A phenylalanine on one of the target's helices stands out in the binding site, amid aliphatic side chains and near a loop rich in glycine. The target is a DUF7793 domain-containing protein from Arthrobacter, and the binder is a helical minibinder of 64 residues.

Target sequence: MSDQFTAHRTDHVLYLHWARGAEITLPLAVEAARILEGLAGGEILPLIVVMGGIDGVAIRARMGMNAYRGFARVALVGDGPVDEVLAGFAHASATSTHYFTSESQALAWIRDSGDDSEESAA

Starting binder sequence: DDPFVAVLMQFESGEISAEEALRRLREMRPYYRRKFAGSSPEDLRRLDKFIDDLEDFVREVAAQ

Predicted complex (target, then binder):
């Protein structure tokens, strides 16, 4: 496990947290994907990626993430508009991907745009 | 739409050459520096690095 990120699963949502100042290389992205696949246990689950304050994402890592099809959808969480520019490659992703500035909005989007199978809890 | 993604997709598809892709990236840098002129020096450095990385990628692919 790299010290550049942590990953976990809660309530059928995968979470990937990049360390502030991280440089996301292709090998790191592959390692993260392998860990997330293990957590998914064969399911296709939504993913929340916390990426605020990263130093950058290597272009080949971005392309690998855009081509990867192991997640139901991806919510990217950053700190502001520069992080949003860095996340802009996600518009080319094969997976439905949106950018947010809070984890709670990301989670709400994931549950709301998933299969609307929320049992009228609201 | 993300204009950086558009440049890379057109370059990878062969719609534009590496030279044209690099020219577009060079024009984008002053635009984004102006757009984010109020940002911290760290954020401006991160934007510059992002564009540098895109240019390096185009050069790397073209050399193959």
């Amino acid at each position: 496990m790299s010290d550049q990120f942590t990953a976990h699963r809660t309530d059928h949502v995968l979470y990937l947290h990049w360390a502030r100042g991280a440089e996301i290389t292709l090998p790191l992205a592959v390692e993260a994907a392998r860990i997330l696949e293990g957590l998914a246990g064969g399911e296709i689950l939504p993913l929340i990626v916390v990426m605020g304050g990263i130093d950058g994402v290597a272009i080949r890592a971005r392309m690998g993430m855009n081509a990867y099809r192991g997640f139901a959808r991806v919510a990217l969480v950053g700190d502001g508009p520069v992080d949003e520019v860095l996340a802009g490659f996600a518009h080319a992703s094969a997976t439905s991907t949106h950018y947010f500035t809070s984890e709670s909005q990301a989670l709400a989007w994931i549950r709301d745009s998933g299969d609307d199978s929320e049992e009228s809890a609201a | 739409d993300d204009p950086f993604v558009a440049v890379l997709m057109q370059f990878e598809s062969g719609e534009i050459s590496a030279e044209e892709a690099l020219r577009r990236l060079r024009e984008m840098r002053p635009y984004y520096r102006r757009k984010f002129a109020g940002s911290s020096p760290e954020d401006l450095r991160r934007l510059d690095k992002f564009i540098d990385d895109l240019e390096d990628f185009v050069r790397e692919v073209a050399a193959q």

All structures and binding changes are computed rather than measured, reflecting how a structure prediction model judges each interface. Each variant is made from, and compared with, the best design so far, called the incumbent.

## R46W/F50W

The R46W/F50W variant is dropped, as it is predicted to bind far worse. In the incumbent's helix 3, R46 forms a salt bridge with target D83 and a hydrogen bond to the backbone of target I54, while F50 lies against target R62, V85, L86 and F89. With both tryptophans the binder cannot be placed reliably, and neither mutation can be blamed alone.

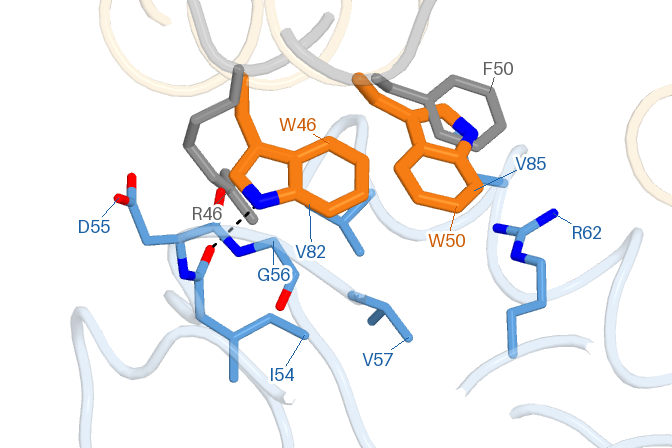
R46W/F50W near target I54, D55, R62 and V85, with old side chains in gray, new ones in orange and target residues in blue. Throughout, dashed lines are the polar contacts of just the one model drawn; only those that persist from model to model count as bonds in the text.

## D2H

D2H is a probable wash for predicted binding. Binder D2, in the N-terminal loop, rests on target G88. Histidine keeps that contact and adds a hydrogen bond to target H91, but the addition brings no evident benefit, so D2 stays.

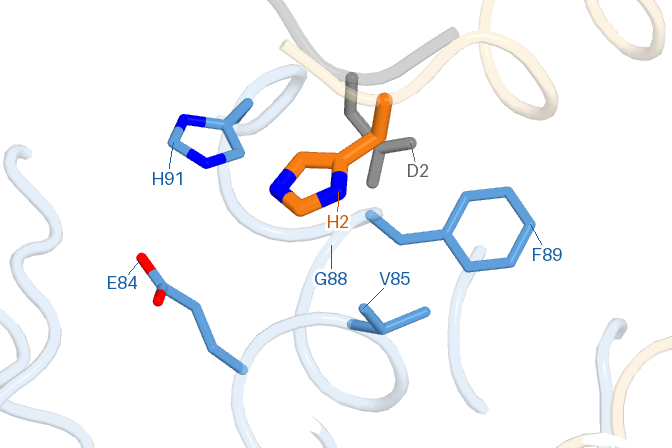
D2H beside target G88, F89 and H91.

## L47W

Under L47W, the interface is expected to become much weaker. Binder L47, in helix 3, only grazes target V82 and V85, yet tryptophan leaves no dependable model of the complex. The position may lack room for so large a ring, and leucine is retained.

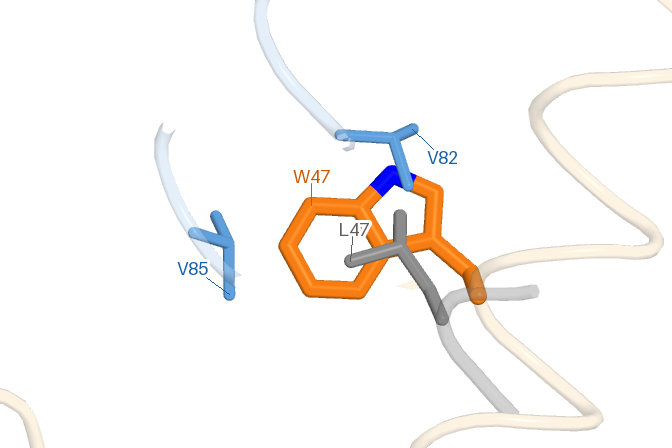
L47W with target V82 and V85.

## F57V

Introducing F57V lowers the binder's predicted affinity. The helix 3 phenylalanine spans target I59, R60 and M63, whereas valine reaches only I59. The smaller side chain probably covers too little of this target helix, and F57 stays.

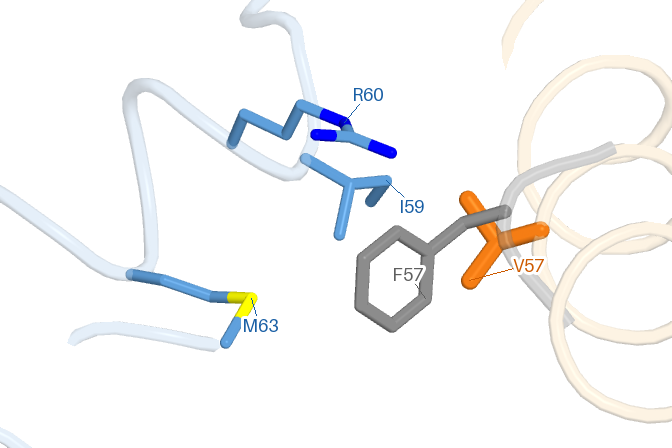
F57V facing target I59, R60 and M63.

## F57I

The F57I variant is discarded, with worse modelled binding. Isoleucine merely brushes target I59, and binder L8 loses its contact with target F89. Together with valine, this suggests that a β-branched hydrophobic residue cannot replace the reach of the aromatic ring.

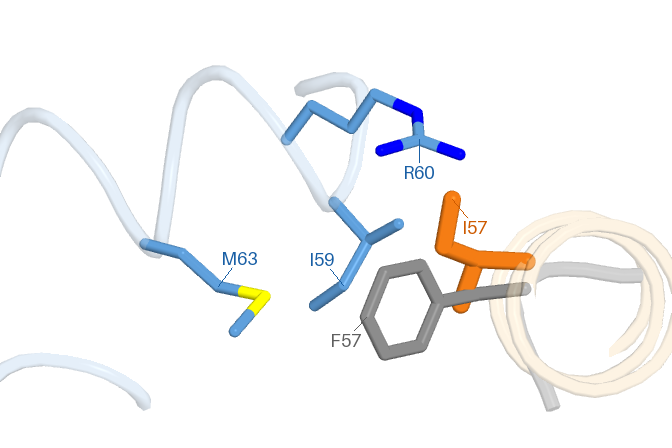
F57I facing target I59, R60 and M63.

## K49H

K49H is a probable impairment to computed binding. Binder K49, in helix 3, pairs with target E23 and lies along target D55, while histidine scarcely meets either. Binder L8, F50 and L54 also lose contact with target F89. Lysine stays, its length and charge apparently better suited to these acidic residues.

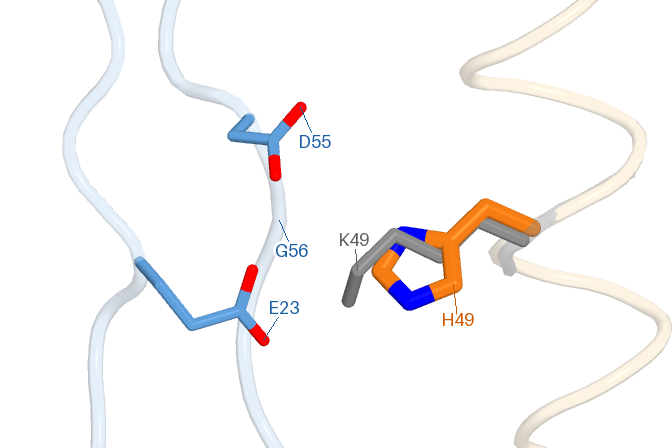
K49H near target E23, D55 and G56.

## R46V

Under R46V, the interface is predicted to weaken. Valine finds hydrophobic contacts with target V82 and L86 but gives up arginine's bonds to target D83 and I54. Binder R45 also loses its salt bridge to target D55, and binder F50 and L54 part from target F89. The new packing seems a poor exchange, so R46 remains.

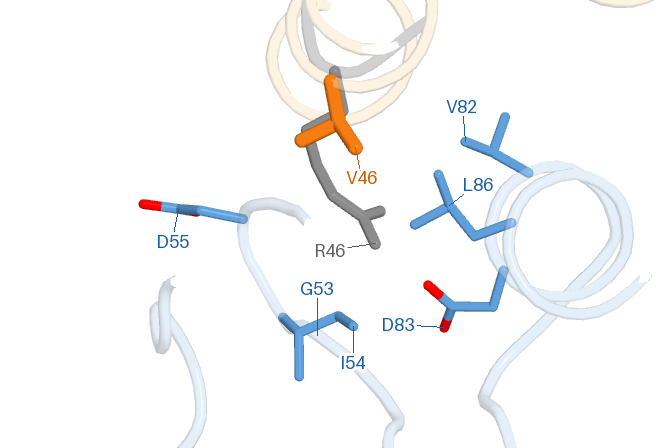
R46V among target I54, V82, D83 and L86.

## E12L

Introducing E12L raises predicted affinity, making this variant the incumbent. Both side chains at this helix 1 position touch target M63, but leucine is plausibly a better partner for nonpolar methionine than a carboxylate is. Elsewhere, binder V5 gains target A92 and binder R46 gains target L86, while binder F50 loses target V85.

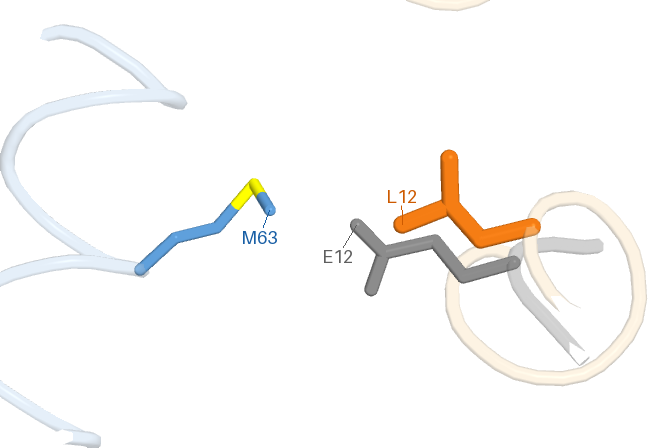
E12L beside target M63.

## E60A

The E60A variant brings neither gain nor loss in predicted binding. Alanine removes the salt bridge between this helix 3 position and target R60, which suggests that the pair contributes little. The incumbent keeps E60.

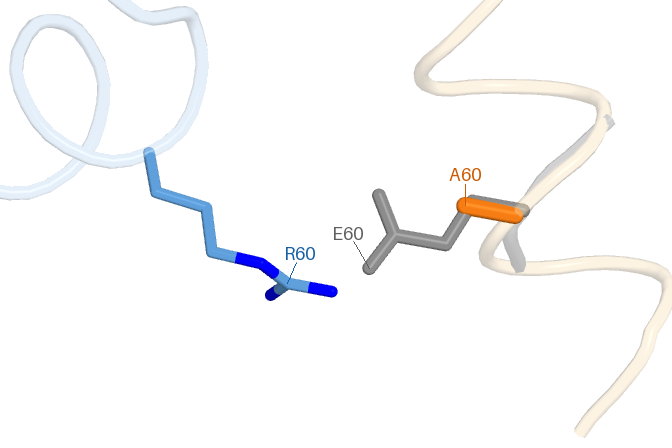
E60A beside target R60.

## R46E

R46E is a probable severe impairment to modelled binding and is set aside. No trustworthy complex emerges. Glutamate would bring a negative charge toward target D83, and its side chain could not donate arginine's hydrogen bond to the target I54 backbone, either of which may contribute.

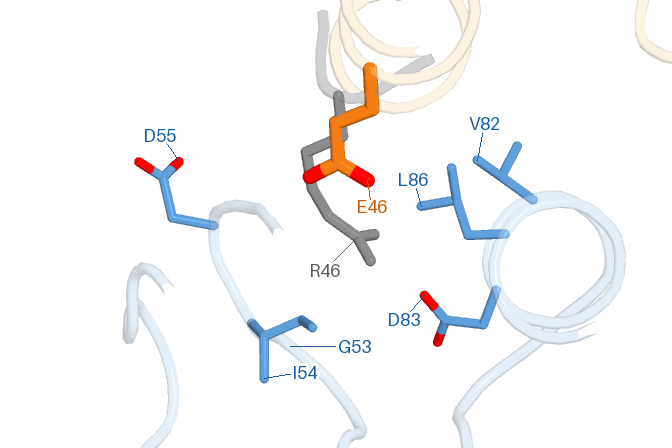
R46E near target G53, I54, D55 and D83.

## F36L

Under F36L, the interface is expected to strengthen, and the mutation is carried forward. In helix 2, phenylalanine contacts target P81, V82 and V85, while leucine here keeps P81 and V82. Binder D2 gains target F89, but binder L54 loses it and binder R46 loses target L86. These contacts do not readily explain the improvement.

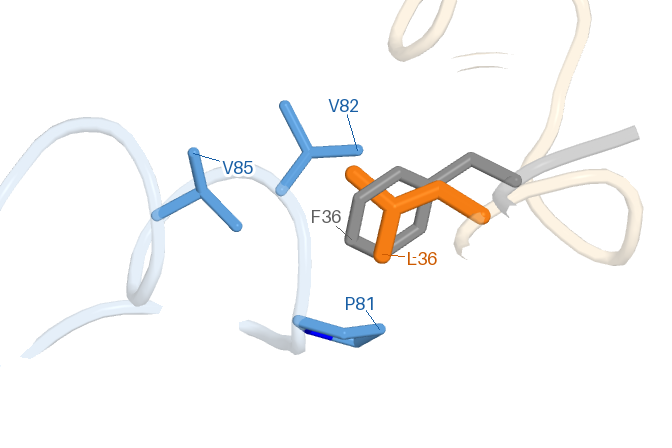
F36L against target P81, V82 and V85.

## L36I

Introducing L36I lowers computed affinity, so L36 stays. Isoleucine meets target P81 and V82 just as leucine does, and binder R46 gains a contact with target V82. The contacts offer no clear cause, although β-branching may fit this helical position less well.

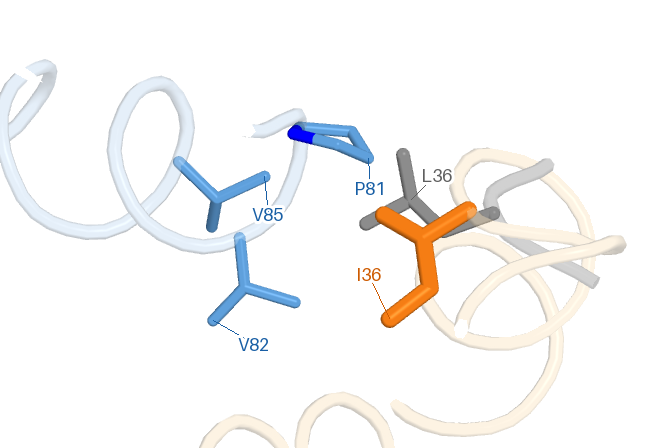
L36I against target P81, V82 and V85.

## R46N

The R46N variant is rejected, with far worse predicted binding and no reliable bound arrangement. Asparagine can donate hydrogen bonds, but it is short and neutral. As with the other replacements here, the likely deficit is the combined reach and positive charge that let arginine engage both target D83 and the target I54 backbone.

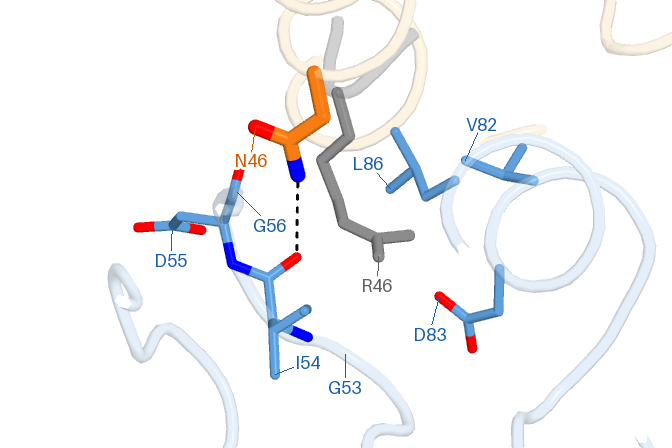
R46N near target G53, I54, D55 and D83.

## D43E

D43E is a probable improvement in predicted binding and joins the incumbent. This helix 3 residue rests on target V82 before and after, with the same charge. The extra methylene may pack more comfortably, or glutamate may favor the helix, but the unchanged contacts do not settle the matter.

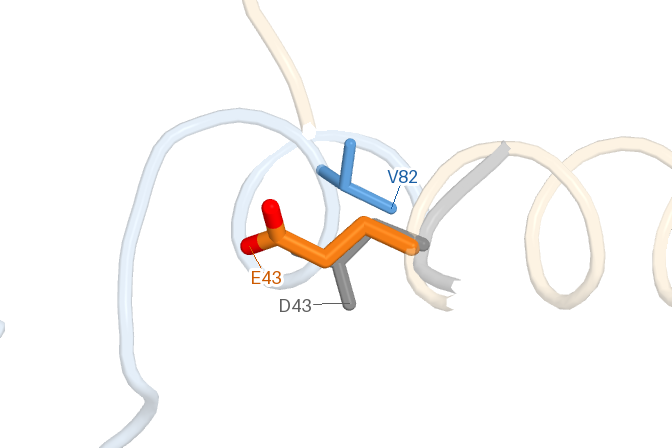
D43E beside target V82.

## E43Y

Under E43Y, the interface is predicted to become far weaker. Where glutamate lies against target V82, tyrosine leaves the binder without a credible placement. The position seems to accept a modest extension but not a bulky ring, and E43 is kept.

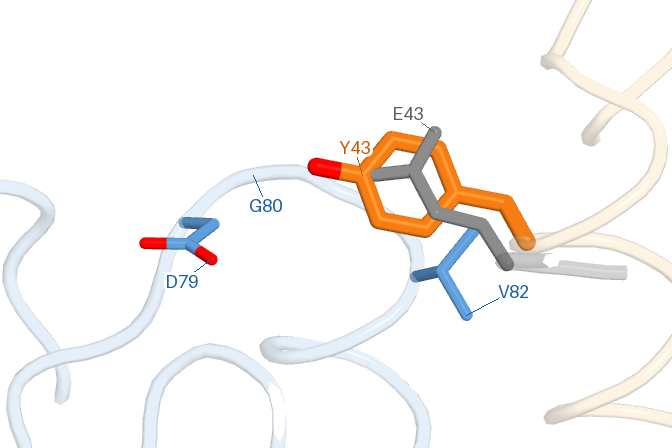
E43Y near target D79, G80 and V82.

## V5A/M9Y

Introducing V5A/M9Y into helix 1 raises predicted affinity, and both mutations are adopted. Binder M9 has no persistent target contact, whereas Y9 lies against target M63, F89 and A92 and hydrogen-bonds to target N66. Binder A5 keeps valine's contact with target F89 but not A92, and binder L8 gains target M63. Alanine may make room for tyrosine, though their contributions are not separated.

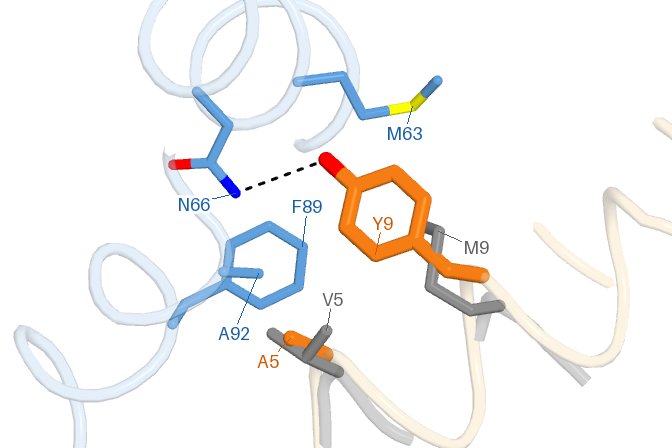
V5A/M9Y with target M63, N66, F89 and A92.

## D53K

The D53K variant shows no gain and no loss in modelled binding, so D53 stays. In helix 3, lysine replaces a like-charge approach to target E23 with a salt bridge, keeps target I59 and adds target V57. Binder R46 and K49 gain interactions with target D55, but R46 loses its hydrogen bond to the target I54 backbone, which may offset the gains.

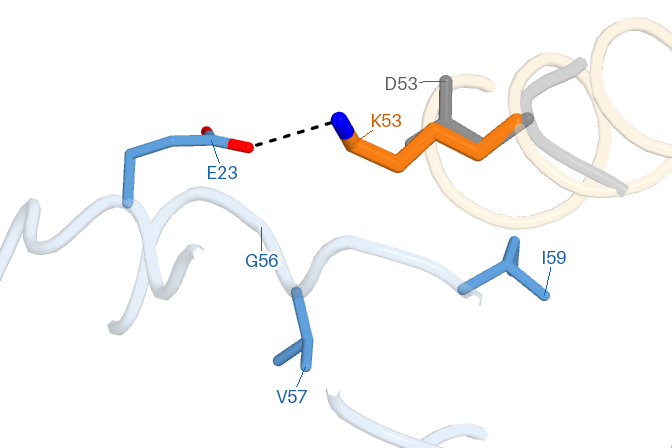
D53K near target E23, V57 and I59.

## What the target asks of a binder

The best design carries V5A/M9Y/E12L/F36L/D43E. Its interface is modelled with confidence, and it is predicted to bind far better than the starting design.

Final binder sequence: DDPFAAVLYQFLSGEISAEEALRRLREMRPYYRRKLAGSSPEELRRLDKFIDDLEDFVREVAAQ

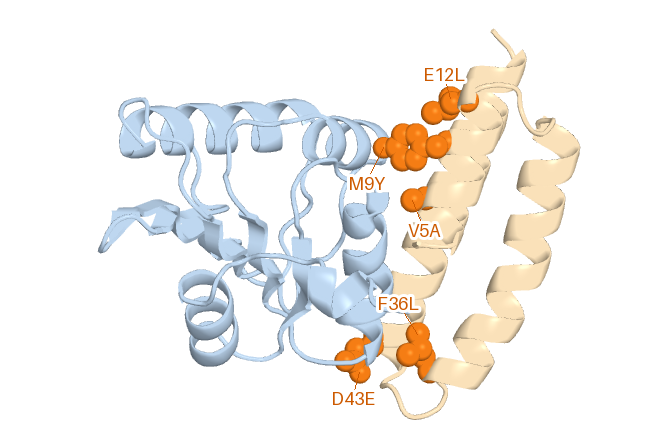
The final complex, with the target in pale blue, the binder in pale orange and side chains that differ from the start as orange spheres.

The predictions favor long, positively charged side chains facing the target's acidic residues. Arginine at binder position 46 links target D83 to the target I54 backbone, and valine, glutamate and asparagine all fare worse there. At binder position 49, opposite target E23, lysine is preferred to histidine. Other charge pairs appear to matter less, since neither removing one at binder position 60 nor creating one at 53 changes predicted binding appreciably.

The predictions also favor broad hydrophobic cover of target I59, M63, L86 and F89. Binder F50 and F57 supply aromatic rings, supported by L8 and L54, while helix 1 does better with leucine at 12 and with alanine at 5 paired with tyrosine at 9. Near target P81 and V82, the preferred binder residues are of moderate size: leucine at 36 and glutamate at 43. The binder changes to avoid are β-branched residues at 36 or 57 and the larger rings tried in helix 3, namely tyrosine at 43, tryptophan at 47, and tryptophans at 46 and 50 together.